# Editing a nanobody against an Asp23/Gls24 family protein

The target was an Asp23/Gls24 family envelope stress response protein from Lacticaseibacillus, or possibly one domain of it.

Target sequence: MTEHNLHFDDHVLEKIVALTAQEIPGVYRLEGNLITNVADKLRKTPNQTKGVAIDMPDDDHVQVTLDAILHYGQAAQDVFAEVTEAITERVLELTGLTVDKIDMTVKDMLTDAEIAEQENKDRDQTDAKADPKAEKTAPAMA

Starting nanobody, numbered sequentially along the chain: QVQLQESGGGLVQAGGSLRLSCAASGSISSRSIMGWYRQAPGKQREFVAISVGSSTNPAGSVKGRFTISRDNAKNTVYLQMNSLEPEDTAVYYCNVRVGGLEYWGQGTQVTVSA

All structures and changes in binding described here were computed, and none was checked by measurement.

## Round 1: R31→E + V52→F

The binder was altered by R31→E in CDR1 and V52→F in CDR2. The starting design had no reliable placement on the target, so neither old residue had known contacts. The predicted grip was loosened.

The variant could not be placed reliably either, leaving no structural explanation for the effect of the reversed charge and added bulk. The starting design remained the parent sequence.

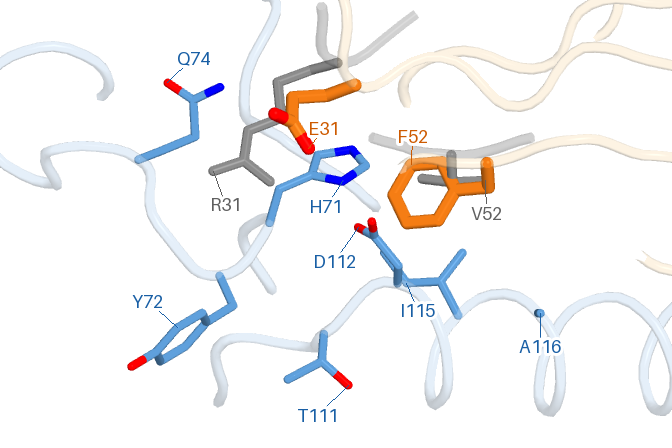
R31→E + V52→F near target H71, Q74, D112 and I115, with old side chains in gray, new ones in orange and target residues in blue. Only one of the repeated predictions is pictured each time, with dashes for its possible hydrogen bonds; the discussion ignores those that don't recur across predictions.

## Round 2: G53→R + S55→Y + R97→A

G53→R and S55→Y enlarged two CDR2 residues, while R97→A removed a charge from CDR3. None of the old residues had an established partner. In this variant, the computed bond with the target was weaker than in the parent sequence.

Its position remained uncertain, so the loss could not be traced to a contact. The edits were dropped.

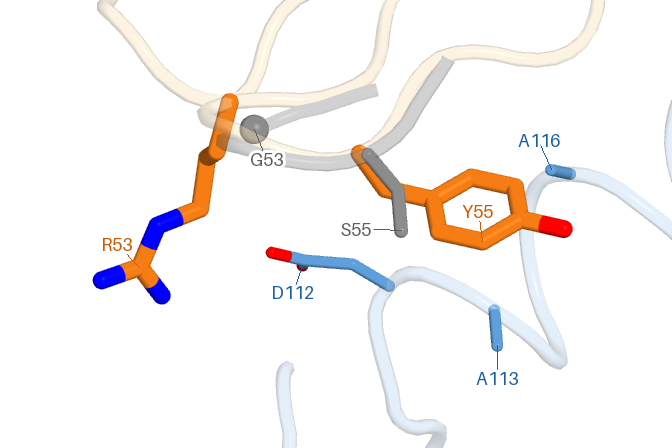
S55→Y and G53→R near target D112, A113 and A116, with the old binder laid onto the new pose.

## Round 3: R31→K + G100→M

R31→K kept a positive charge in CDR1, and G100→M gave a flexible CDR3 position a hydrophobic side chain. What the old residues touched was unknown. Given these edits, the model expected diminished binding.

No trustworthy interface emerged to explain why, and the parent sequence stayed as it was.

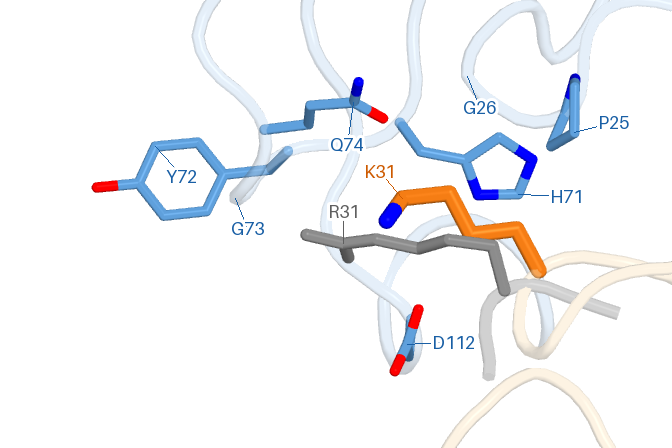
R31→K near target P25, G26, H71 and Q74.

## Round 4: S29→R + G99→T

S29→R added a charge to CDR1, and G99→T added a branched side chain to CDR3, both at positions with no defined contacts. This form of the binder was predicted to grip the target less tightly.

It too lacked a dependable binding mode from which to read a cause, and it was set aside.

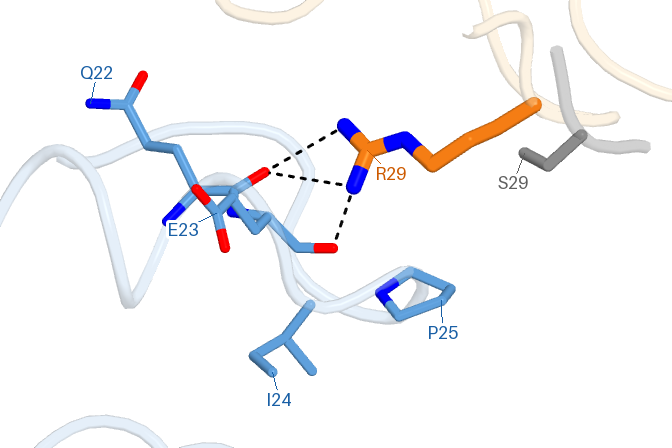
S29→R near target Q22, E23, I24 and P25.

## Round 5: G99→R + E102→Q

G99→R + E102→Q made CDR3 more positive, replacing residues whose partners were still undetermined. The change was predicted to hurt binding.

Extra positive charge might have been expected to suit a target rich in acidic residues, but it did not settle the binder on any site. Neither edit was kept.

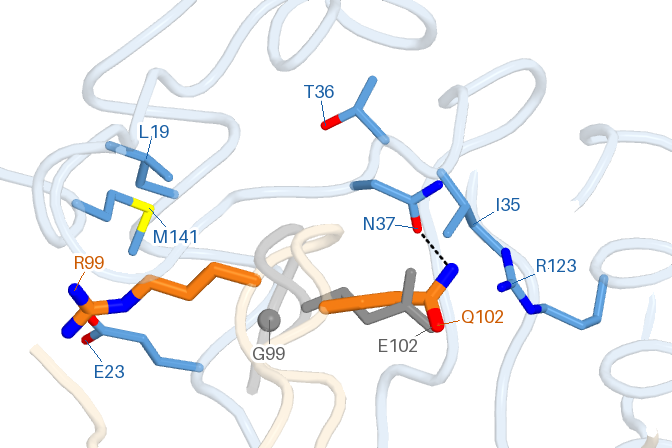
E102→Q and G99→R near target L19, E23, R123 and M141, with the old binder laid onto the new pose.

## Round 6: R31→Y + P58→V

The binder received R31→Y in CDR1 and P58→V in CDR2, where neither the arginine nor the proline had assignable contacts. Its modelled grip on the target tightened.

A credible interface now appeared. Binder Y31 lay against target P25, G26, H71 and Q74 and formed a hydrogen bond to the backbone of Q74. Binder V58 only grazed target N120.

An aromatic ring offers a broad face to proline, glycine and histidine, which plausibly suited this patch. Replacing the proline also freed a backbone NH and may have relaxed CDR2, so neither edit could take sole credit. The variant became the parent sequence.

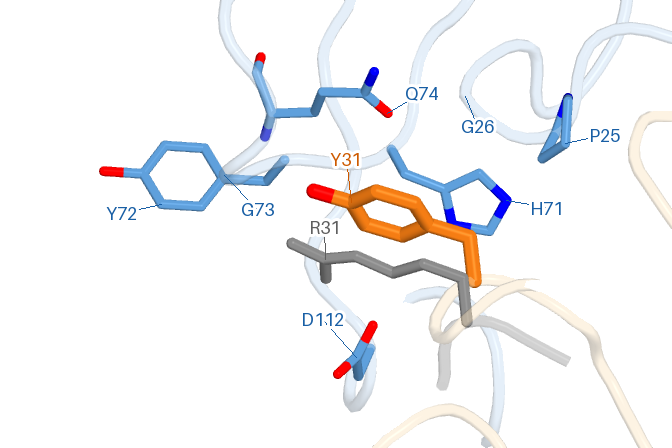
R31→Y near target P25, G26, H71 and Q74.

## Round 7: Y31→L + G99→Q

Y31→L replaced the CDR1 tyrosine that rested on target P25, G26, H71 and Q74. G99→Q replaced a CDR3 glycine that brushed target Q22, I24, P25, V27 and Y28. In the variant, the predicted bond was far weaker than in the parent sequence.

The binder could no longer be positioned with confidence. Leucine lacks both a flat ring and a polar tip, which may explain the loss, although glutamine could also have disturbed CDR3. Both edits were discarded.

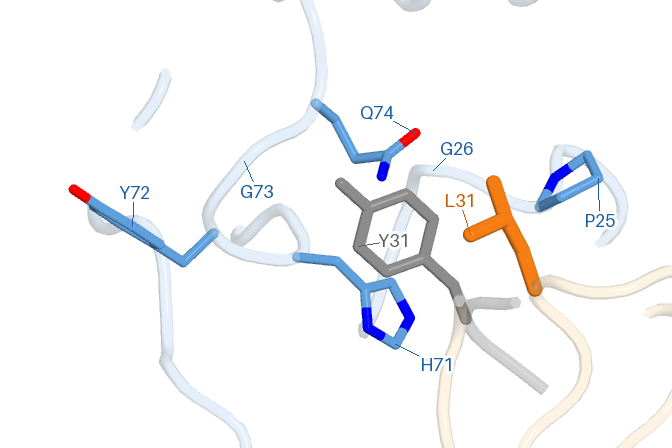
Y31→L near target P25, G26, H71 and Q74.

## Round 8: G53→I + V98→L

G53→I enlarged a CDR2 residue that lightly touched target D112, and V98→L enlarged a CDR3 residue just reaching target Q22. With these edits, the model expected poorer binding.

The placement again became unreliable. Larger hydrophobic groups may have fitted badly beside these polar residues, or CDR2 may have needed the flexibility of glycine. The parent sequence was retained.

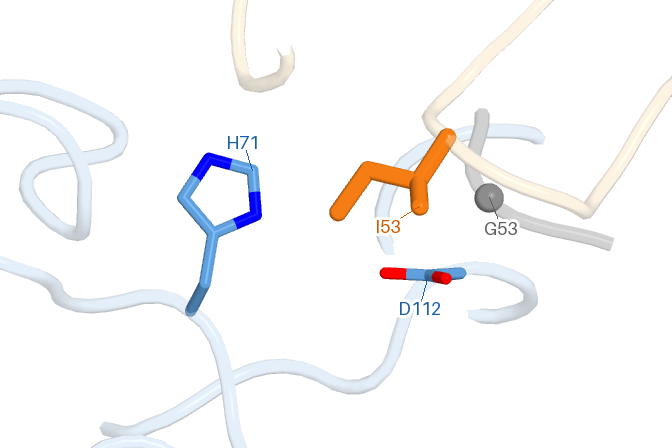
G53→I near target H71 and D112.

## Round 9: Y31→F + G53→P + R97→G

Y31→F removed the hydroxyl from the CDR1 residue beside target P25, G26, H71 and Q74. G53→P stiffened CDR2 next to target D112. R97→G removed a CDR3 arginine that formed a salt bridge with target E119 while lying near the like-charged R123. This form was predicted to grip far less tightly.

No dependable pose remained. The missing hydroxyl, the constrained backbone and the lost salt bridge were all plausible causes, so this round did not show whether phenylalanine alone would be tolerated. The variant was rejected.

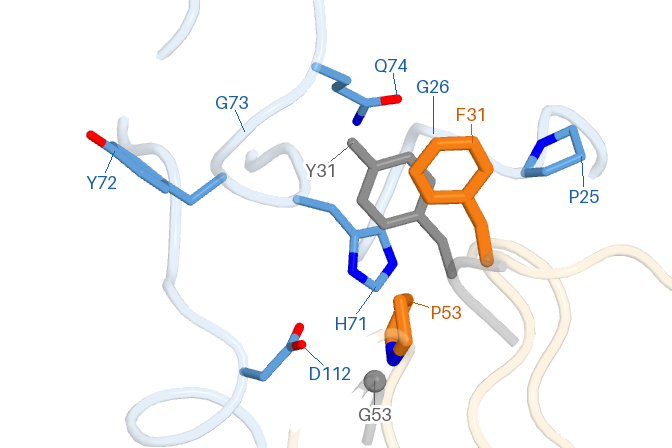
Y31→F and G53→P near target P25, H71, Q74 and D112.

## Round 10: I50→V + T56→S

I50→V + T56→S trimmed a methyl group from each of two CDR2 residues. Binder I50 had leaned on target E119, whereas T56 had no lasting contact. The change helped computed binding.

V50 now packed against both A116 and E119 in the target helix, and S56 skimmed A116. Elsewhere, binder F47 gained packing on target D124, and the backbones of binder V58 and G60 formed hydrogen bonds to target N120 and D124, respectively.

The smaller side chains probably let this face of the nanobody sit closer to the helix and the loop after it. Both edits entered the parent sequence.

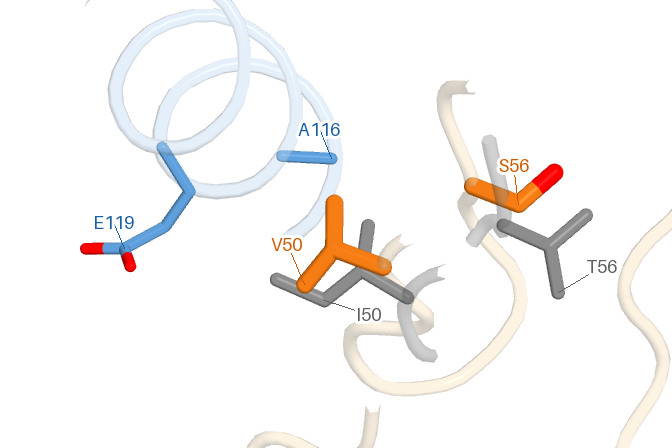
I50→V + T56→S near target A116 and E119.

## Round 11: S29→D + G99→F + L101→R

The binder was altered by S29→D in CDR1 and G99→F + L101→R in CDR3. Its S29 had packed on target P25, G99 had grazed Q22, I24, P25, V27 and Y28, and L101 had rested on E23. The predicted grip was tightened.

F99 packed on target P25, which D29 now touched only lightly, and R101 had no persistent partner. Binder Y31 exchanged its packing and backbone hydrogen bond with target Q74 for a hydrogen bond to that residue's side chain. A salt bridge between binder E102 and target R123 disappeared.

Nonpolar contact between the new ring and the proline may have outweighed these losses, but the edits were not tested separately. All three were carried forward.

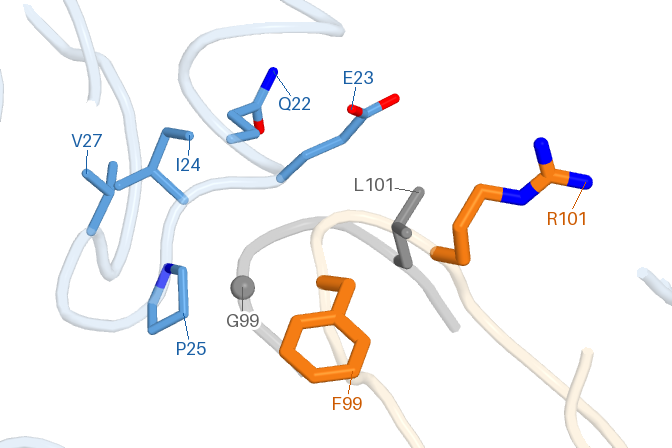
G99→F and L101→R near target Q22, E23, P25 and V27.

## Round 12: Y31→R + F99→R

Y31→R + F99→R replaced aromatic residues in CDR1 and CDR3. Y31 had covered target P25, G26 and H71 and hydrogen-bonded to Q74, while F99 had lain on P25. The variant's modelled bond with the target was weaker than that of the parent sequence.

R31 preserved these contacts except the one with G26, and R99 lay against target E23 instead of P25. Binder I33 gained packing on target I115, and the salt bridge from binder E102 to target R123 returned. These gains did not compensate, suggesting that flat rings suited the P25 patch better than flexible, charged chains. The edits were not kept.

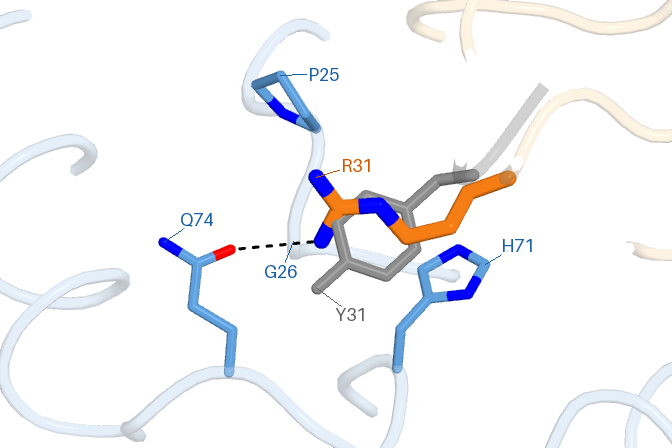
Y31→R near target P25, G26, H71 and Q74.

## Round 13: Y31→L + A59→Y

Y31→L removed the CDR1 ring that contacted target P25, G26, H71 and Q74. A59→Y enlarged a CDR2 residue in light contact with target N120, D124 and T126. Given this pair, the model expected greatly diminished binding.

The binding mode became uncertain, as in the earlier variant with L31. That repetition suggested leucine was a poor substitute, though Y59 might also have crowded the target loop. The parent sequence was unchanged.

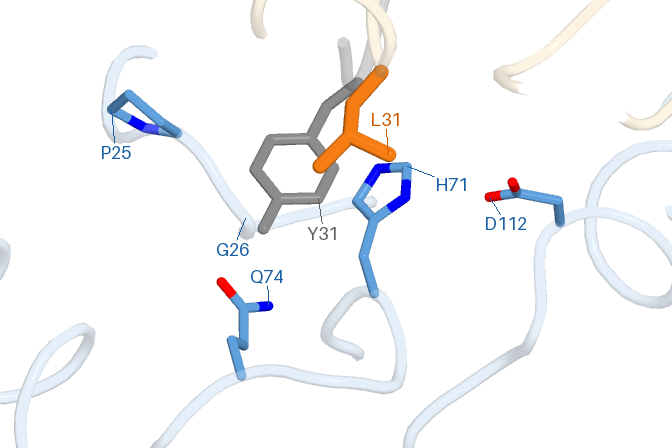
Y31→L near target P25, G26, H71 and Q74, with the variant laid onto the earlier design's pose.

## Round 14: G53→R + N57→Y

G53→R + N57→Y added bulk to CDR2. Binder G53 had just reached target D112, and N57 had packed on A116 and N120 with a hydrogen bond to N120. This form was predicted to hold the target much less tightly.

Locally, the contacts looked attractive. R53 packed against target D112 and formed a salt bridge with it, Y57 kept the asparagine's contacts and added E117, and binder E102 paired with target R123. However, the binder shifted, and its V58 backbone lost the hydrogen bond to target N120. The larger residues may have spoiled the close fit along the helix. Both were dropped.

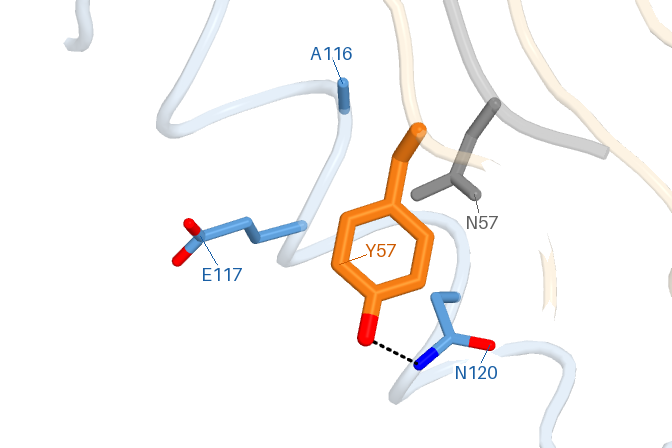
N57→Y near target A116, E117 and N120.

## Round 15: N57→P + R97→Y + F99→Y

N57→P replaced the CDR2 residue that touched target A116 and hydrogen-bonded to N120. In CDR3, R97→Y removed the charge that paired with target E119 near the like-charged R29 and R123, and F99→Y added a hydroxyl to the ring on target P25. The change was predicted to hurt binding severely.

The variant had no reliable placement. Proline could not supply asparagine's hydrogen bond and tyrosine could not form the salt bridge, either of which might account for the result. The effect of Y99 remained unresolved, and the edits were discarded.

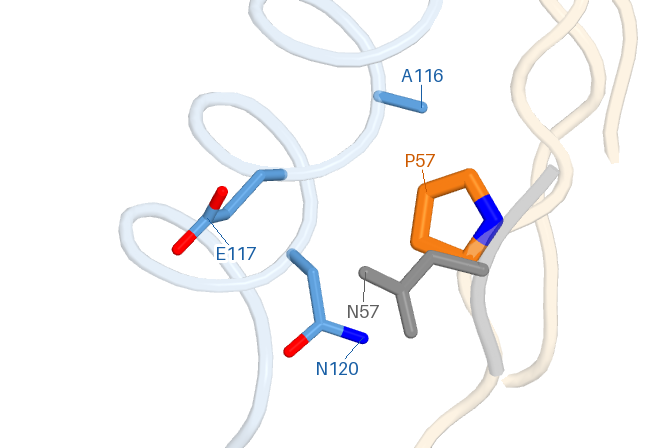
N57→P near target A116, E117 and N120, with the variant laid onto the earlier design's pose.

## The best design

The best design came from round 11 and carried S29→D + R31→Y + I50→V + T56→S + P58→V + G99→F + L101→R. It was predicted to bind far better than the starting nanobody, through a confidently modelled interface.

Final sequence: QVQLQESGGGLVQAGGSLRLSCAASGSIDSYSIMGWYRQAPGKQREFVAVSVGSSSNVAGSVKGRFTISRDNAKNTVYLQMNSLEPEDTAVYYCNVRVFGREYWGQGTQVTVSA

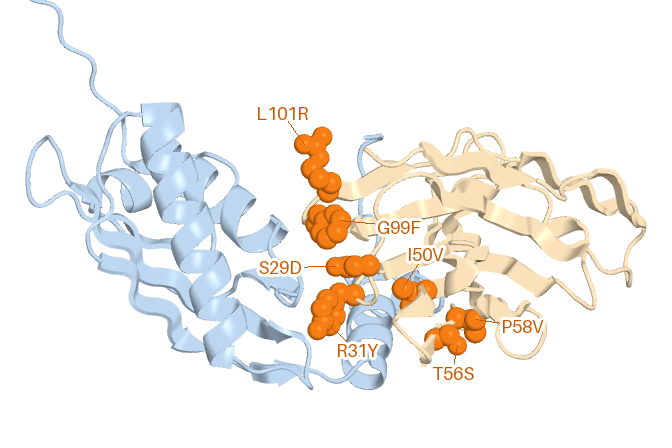
The whole final complex, with the target in pale blue, the binder in pale orange and side chains that differ from the start as orange spheres.

## What this target wanted from a binder

Around target P25, the predictions favored aromatic side chains: binder Y31, which also reached G26, H71 and Q74, and binder F99. The nearby binder G100 made a backbone-to-backbone hydrogen bond with target Q22.

Along the target helix from D112 to R123, they favored compact CDR2 residues. Binder V50 and V52 supplied nonpolar packing, while S55 and N57 hydrogen-bonded to the target A113 backbone and N120, respectively. The backbones of binder V58, G60 and S61 extended this bonding across target N120, D124 and T126. Binder R97 supplied a positive partner for target E119, beside which binder I33 packed while also touching target Y28.

The binder's framework contributed too. Y37 hydrogen-bonded to target R123, F47 covered N120, R123 and D124, and R45 and W104 lay against the target's tail at A138, P139 and M141.

The predictions disfavored variants that replaced binder Y31 or R97, or put bulky residues or proline at positions 53 and 57, although every such edit came with others. Added salt bridges did not ensure better predicted binding, and the favored design combined rings at P25 with a close fit against the helix.